The target is a bacterial DUF433 domain-containing protein.

Target sequence: MARRIVVDPTVHFGQPCIEGTRIPVYAVLELVQAGIPFSEIVQDYYPELSVEDVSKCVEYAVQVIKAEQMSVPVAPSPVPRSGGAARGRAGWSSGFPR

Starting minibinder sequence: SVREVIEESLRRMAEIMIENGIDPEEMEELMAKIRAYLENFAAAQPTPGAERSVKIEVNDLFRRQGGSREDAREVVRLINEATDYVLEWLRQ

Structure prediction before any mutation:
Amino acid sequence: MARRIVVDPTVHFGQPCIEGTRIPVYAVLELVQAGIPFSEIVQDYYPELSVEDVSKCVEYAVQVIKAEQMSVPVAPSPVPRSGGAARGRAGWSSGFPR
Amino acid sequence: SVREVIEESLRRMAEIMIENGIDPEEMEELMAKIRAYLENFAAAQPTPGAERSVKIEVNDLFRRQGGSREDAREVVRLINEATDYVLEWLRQ
Repeated sequence: MARRIVVDPTVHFGQPCIEGTRIPVYAVLELVQAGIPFSEIVQDYYPELSVEDVSKCVEYAVQVIKAEQMSVPVAPSPVPRSGGAARGRAGWSSGFPR
Repeated sequence: SVREVIEESLRRMAEIMIENGIDPEEMEELMAKIRAYLENFAAAQPTPGAERSVKIEVNDLFRRQGGSREDAREVVRLINEATDYVLEWLRQ
């Protein structure tokens, strides 16, 4: 069962965190941004989480973005990103087992 | 004290890296980044991306230099444990 995302001003300066942990949503999302698969995030970075917990972090970010309809638009001409390809994880999953 | 916990965590990480044959110069560079991350966090001024970066660098370094995956996870676990300790300390 996926845990909720909670905001507690006394935990991690009020950053959204996975319920029952001190793991902030942003920390998980930064690994996603780096192209690390959800299963690897759980296996090699946050073994106390499930894949469903990682998915909940992404869902939370989508909801935050949708809620920002009151934000003043920033100049929207982003430079095209040539580095959008997923980072290759050749060593662990394509090679020998541990 | 929080400084003592940070120093003990760093010492344990260095021991694991040495046991895995990690190049001393690369180890010192990564250890300095981990220290800076933890010290900035303890000052309530975490640097965006630093937490992610040090964990990714641990796994990449162990993989590149033939370190064990289990020991890389232990170093990552020590980073997470120190982060949790600093967070609890800040709540006081």

All structures and binding effects described here are computed predictions, not experimental measurements.

## Trial 1: Position 59

With Asn59 changed to Asp in its third helix, the design is predicted to be an inferior binder. Asn59 hydrogen-bonds to the target's Tyr45, whereas the variant cannot be placed reliably on the target. Asp has nearly the same shape as Asn, but it is negatively charged and its side chain cannot donate a hydrogen bond. Either difference could explain the loss, and Asn59 stays.

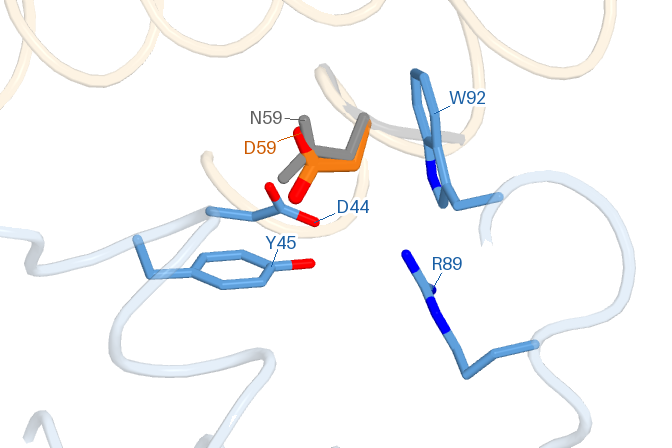
Asn59 to Asp, laid onto the earlier design's pose, with the old side chain gray, the new one orange and target residues Asp44, Tyr45, Arg89 and Trp92 blue. Each close-up shows one of several predicted models, with close polar atoms joined by dashes; only those that persist from model to model count as bonds in the text.

## Trial 2: Position 60

Were the binder to take on Asp60 to Trp, also in helix 3, the expected result would be about the same binding. Neither side chain makes a lasting contact with the target, although the binder's Arg63 and Arg69 stop touching target Trp92. A large aromatic ring seems to offer little without a surface to rest on. The edit is not kept.

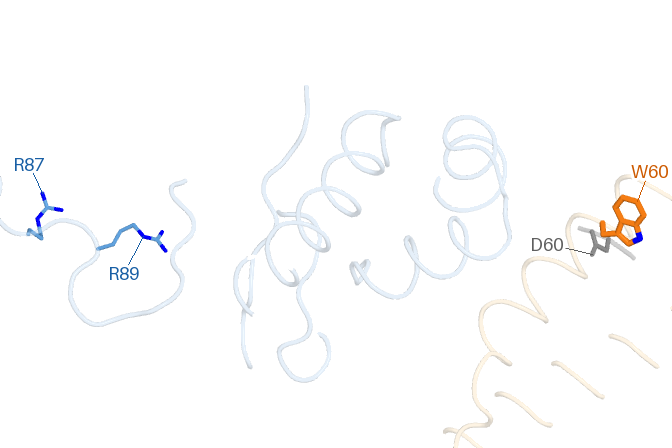
Asp60 to Trp, shown with target Arg87 and Arg89.

## Trial 3: Position 41

If Phe41 changes to Leu in the binder's second helix, the complex is predicted to form more readily. Phe41 lies against target His12, while Leu41 meets the next residue of that loop, Phe13. The smaller, branched side chain remains hydrophobic and may fit this loop more comfortably than a rigid ring. This variant becomes the best design so far.

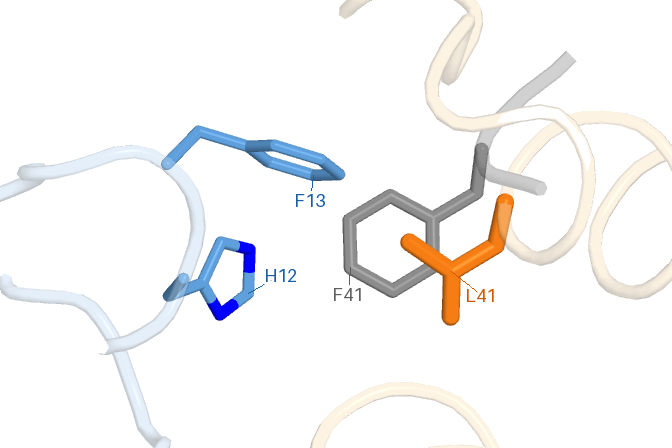
Phe41 to Leu, shown with target His12 and Phe13.

## Trial 4: Position 80

Asn80 to Gln, in helix 4: modelled binding deteriorates versus the best design so far. Asn80 hydrogen-bonds to the backbone of target Tyr45 and rests against Tyr46. Gln80 instead touches target Pro24, and the binder shifts, losing the hydrogen bonds from its Asn59 to target Tyr45 and from its Arg69 to target Gln43. One extra methylene apparently makes the amide too long for this site, so Asn80 stays.

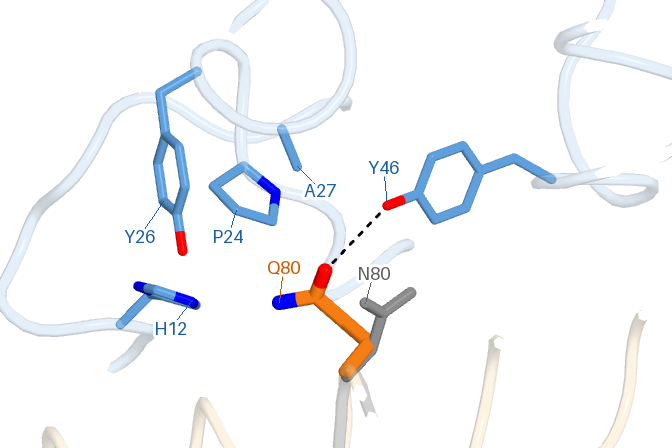
Asn80 to Gln, with the old binder laid onto the new pose, shown with target Pro24, Tyr26 and Tyr46.

## Trial 5: Positions 52 and 59

Editing Arg52 to His and Asn59 to Tyr, both in helix 3, severely compromises predicted affinity. Arg52 forms a salt bridge with target Glu30, and Asn59 hydrogen-bonds to target Tyr45 while touching Trp92. The variant has no dependable bound arrangement. His is shorter than Arg and mostly neutral, and Tyr is much bulkier than Asn, so either edit could be responsible. Neither is kept.

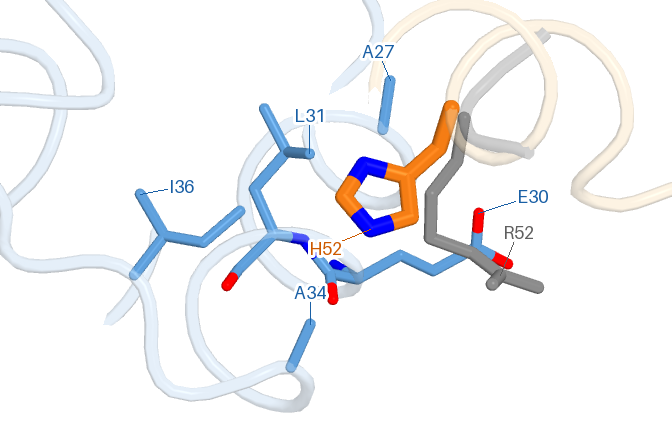
Arg52 to His, laid onto the earlier pose, with target Glu30, Leu31 and Ile36.

## Trial 6: Position 51

With Glu51 changed to Ala in helix 3, the design is expected to bind less well. Glu51 only grazes target Tyr46, and Ala51 has no consistent partner, while the binder's Asn59 gains packing against target Tyr45. These small changes do not explain the loss, though the acid may contribute through longer-range electrostatics. Glu51 is retained.

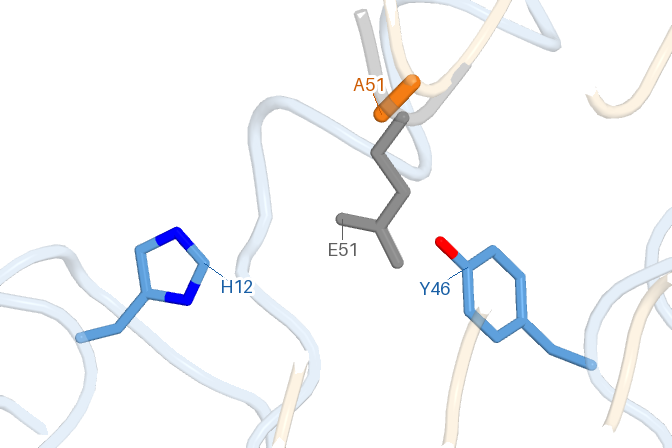
Glu51 to Ala, shown with target His12 and Tyr46.

## Trial 7: Position 73

Were the binder to take on Arg73 to Gly in helix 4, the predicted result would be weaker binding. Arg73 hydrogen-bonds to the backbone of target Gln43 and forms a salt bridge with Asp44. Gly has no side chain to do either and merely brushes Asp44. Losing both polar links is the likely cause, and glycine's flexibility may also loosen the helix. Arg73 stays.

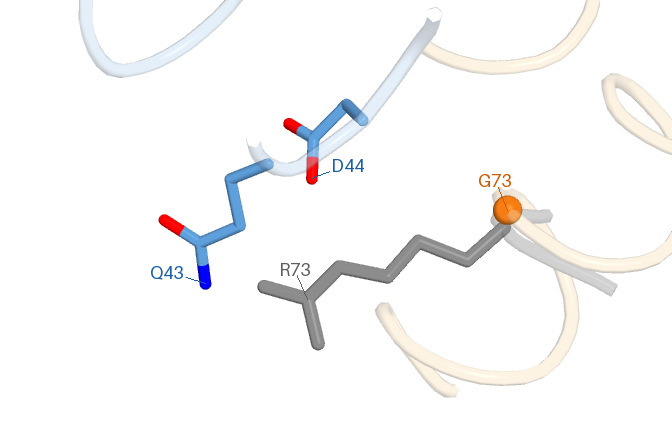
Arg73 to Gly, shown with target Gln43 and Asp44.

## Trial 8: Positions 69 and 90

If the binder undergoes Arg69 to Glu and Leu90 to Phe, at opposite ends of helix 4, its complex is predicted to form far less readily. Arg69 hydrogen-bonds to target Gln43, pairs with Asp44 and leans on Trp92, while binder Leu90 sits against target Phe13. The variant finds no convincing placement. Glu69 would plausibly repel Asp44, but the larger Phe90 could also crowd Phe13. Both edits are dropped.

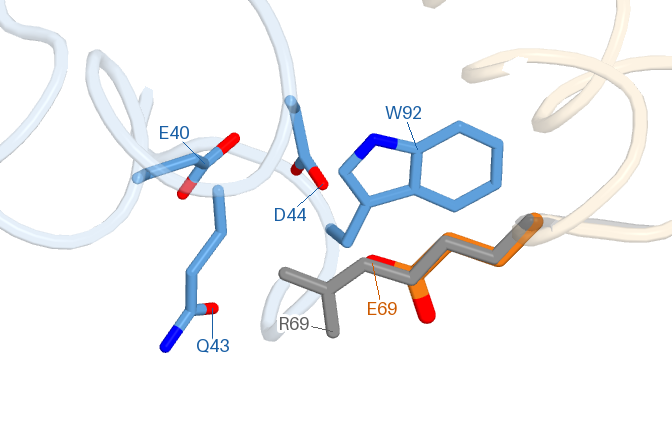
Arg69 to Glu, laid onto the earlier pose, with target Glu40, Gln43, Asp44 and Trp92.

## Trial 9: Position 91

The Arg91 to Lys edit, near the end of helix 4, lowers computed affinity. Both side chains touch target Thr10, and both place a positive charge near target Arg22. Lys91 even adds a hydrogen bond to the Thr10 backbone, so the contacts do not account for the result. An extra hydrogen bond is no guarantee of a better design, and Arg91 stays.

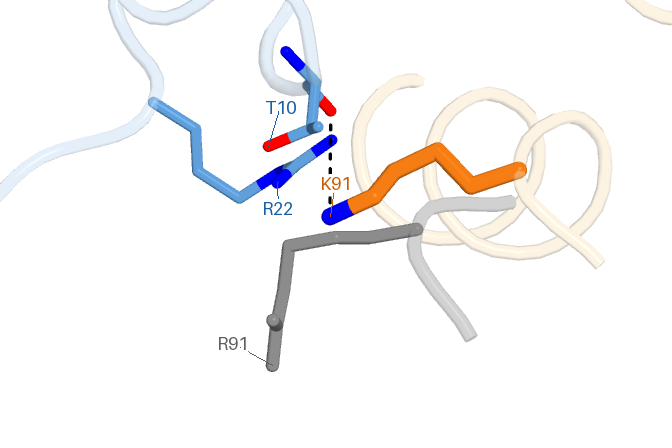
Arg91 to Lys, shown with target Thr10 and Arg22.

## Trial 10: Position 84

Asp84 to Met, in helix 4: predicted binding deteriorates sharply versus the best design so far. Asp84 makes only glancing contact with target Arg22, yet the variant has no well-defined position on the target. Opposite charges attract without close packing, so the acid may help offset Arg22 in a way that neutral Met cannot. Asp84 is kept.

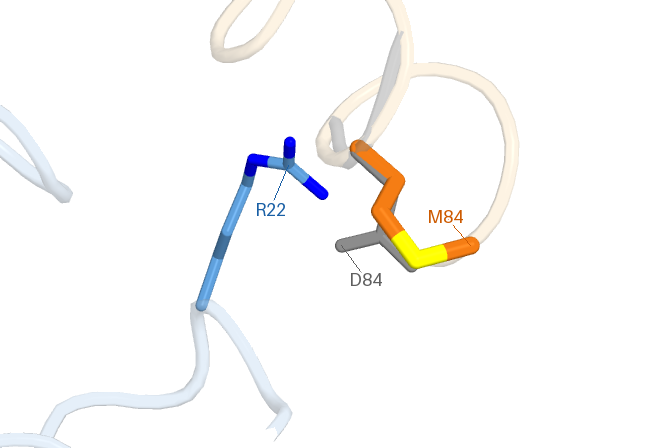
Asp84 to Met, laid onto the earlier pose, with target Arg22.

## Trial 11: Positions 41 and 84

With Leu41 to Lys and Asp84 to Pro installed, the design is predicted to be a far poorer binder. No reliable complex emerges. Lys brings a charge to the spot where Leu41 meets the ring of target Phe13, while Pro removes the acid near target Arg22 and probably distorts helix 4. Either could do harm, and the pair is set aside.

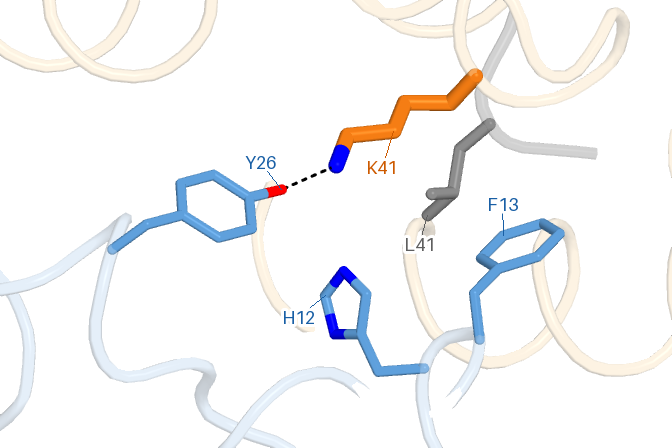
Leu41 to Lys, shown with target His12, Phe13 and Tyr26.

## Trial 12: Positions 41 and 69

Were the binder to take on Leu41 to Met and Arg69 to Tyr, the expected result would be a large loss of binding. The variant's placement is again uncertain. Met keeps a hydrophobic side chain for target Phe13, but Tyr cannot reproduce the salt bridge to target Asp44. Both variants lacking Arg69 fare badly, which suggests that it matters, although each carries a second edit. Leu41 and Arg69 remain.

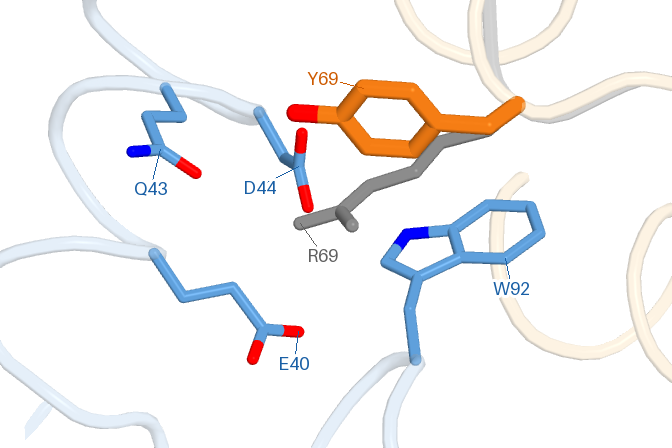
Arg69 to Tyr, laid onto the earlier pose, with target Glu40, Gln43, Asp44 and Trp92.

## Trial 13: Position 55

If Lys55 changes to Leu in helix 3, the modelled complex forms more readily. Lys55 lies along target Tyr45 and hydrogen-bonds to Tyr46. Leu55 gives up that bond and nestles against both tyrosines, and the binder's Asn59 also gains packing against Tyr45. The two rings apparently suit a nonpolar neighbour better than a charged group that is costly to take out of water. Leu55 joins Leu41 in the best design so far.

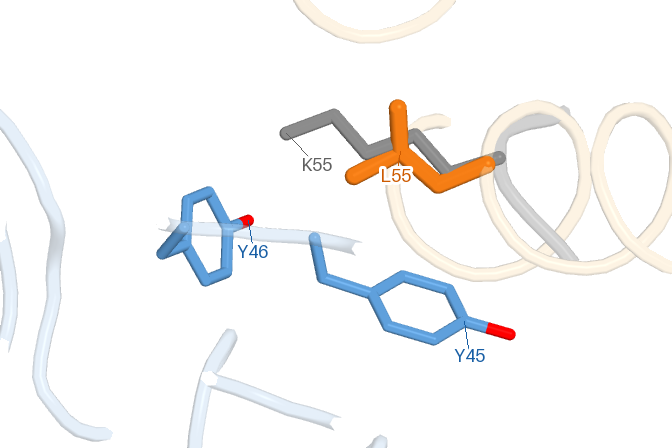
Lys55 to Leu, shown with target Tyr45 and Tyr46.

## Trial 14: Position 87

The Leu87 to His edit in helix 4 compromises predicted affinity. Leu87 touches target His12, Phe13 and Arg22, whereas His87 reaches only the first two. The binder shifts, and its Leu41 and Leu90 both lose contact with Phe13, though its Arg63 gains a salt bridge to target Asp44. A polar ring seems to unsettle the hydrophobic cluster around Phe13, so Leu87 stays.

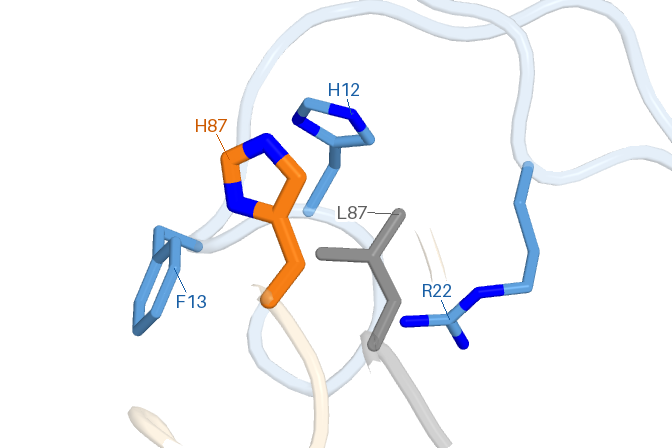
Leu87 to His, shown with target His12, Phe13 and Arg22.

## Trial 15: Positions 51 and 88

Glu51 to Leu in helix 3, with Glu88 to Arg in helix 4: computed binding declines versus the best design so far. In that design Glu51 hydrogen-bonds to target Tyr46, while Leu51 only skims Tyr46 and Ala27 of the target. Arg88 replaces a salt bridge to target Arg22 with two positive charges side by side. Each edit removes a polar interaction, so both may contribute, and neither is carried forward.

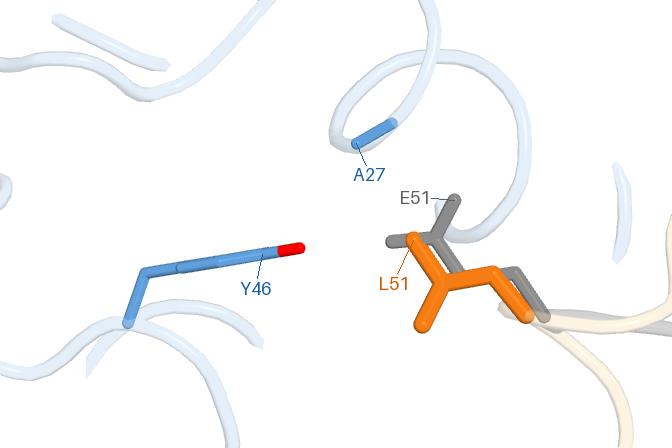
Glu51 to Leu, with the old binder laid onto the new pose, shown with target Ala27 and Tyr46.

## Trial 16: Positions 44 and 52

With Ala44 to Phe in the loop after helix 2 and Arg52 to Ala in helix 3, the design is predicted to be a far superior binder. Ala44 hardly reaches target Phe13, whereas Phe44 packs against it. Ala52 still touches target Glu30 but gives up the salt bridge, and the binder's Arg91 gains a hydrogen bond to the backbone of target Thr10. The aromatic contact is an appealing explanation, but neither edit is tested alone. Both are carried forward.

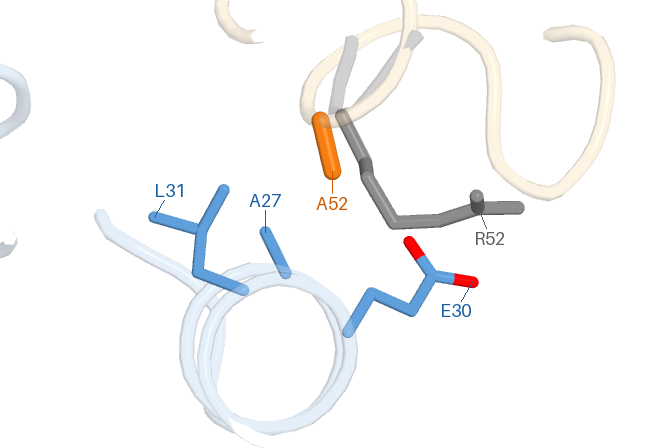
Arg52 to Ala, with the old binder laid onto the new pose, shown with target Ala27, Glu30 and Leu31.

## Trial 17: Position 80 in a new background

Were this updated binder to take on Asn80 to Gln, the predicted result would be a large loss of binding. Here Gln80 preserves the hydrogen bond to the backbone of target Tyr45 and the contact with Tyr46, but lacks the hydrogen bond that Asn80 now makes to target Arg22. As in trial 4, the shorter amide appears to fit the site better. Asn80 stays.

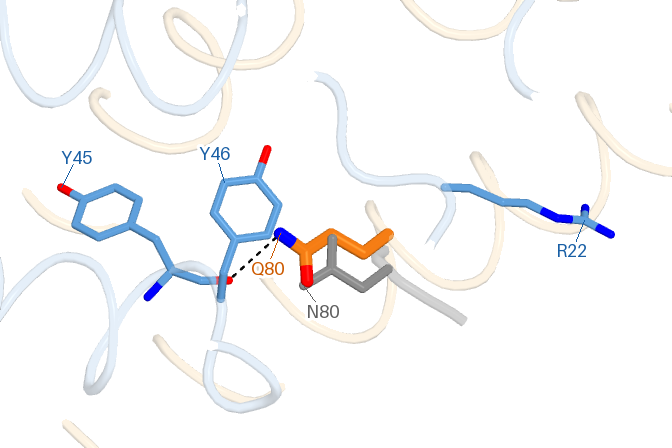
Asn80 to Gln, shown with target Arg22, Tyr45 and Tyr46.

## The best design and what the target wants

The best design overall is the variant from trial 16, which is predicted to bind far better than the start. It carries Phe41 to Leu, Ala44 to Phe, Arg52 to Ala and Lys55 to Leu.

Final sequence: SVREVIEESLRRMAEIMIENGIDPEEMEELMAKIRAYLENLAAFQPTPGAEASVLIEVNDLFRRQGGSREDAREVVRLINEATDYVLEWLRQ

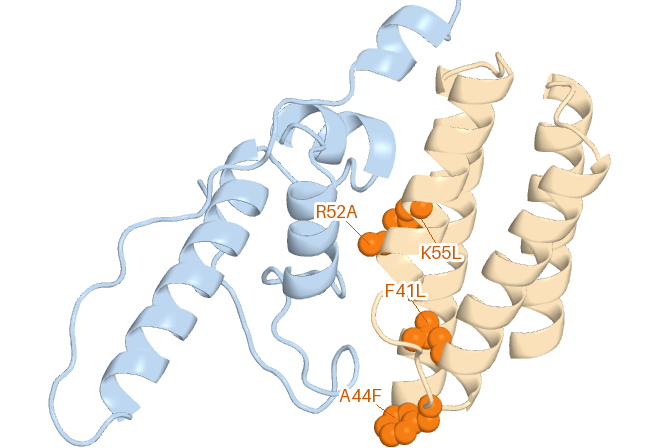
The whole final complex, with the target pale blue, the binder pale orange and the side chains that differ from the start as orange spheres.

The predictions favor hydrophobic side chains around the target's aromatic residues. The binder's Leu41, Phe44, Pro46, Leu87 and Leu90 gather around target Phe13, while its Leu55 covers target Tyr45 and Tyr46. They also favor short, neutral amides at binder positions 59 and 80, where Asn hydrogen-bonds to the side chain and backbone of Tyr45, respectively.

Complementary charges complete the modelled interface: binder Arg69 and Arg73 pair with target Asp44, and binder Glu51 and Asp84 with target Arg22. Arg is preferred to Lys at position 91, whereas position 52 can do without its salt bridge, at least alongside Phe44.

The predictions argue against lengthening Asn80, putting an acid at position 59, making position 87 polar, or stripping away the charged side chains that face Asp44 and Arg22, even where their contact looks slight.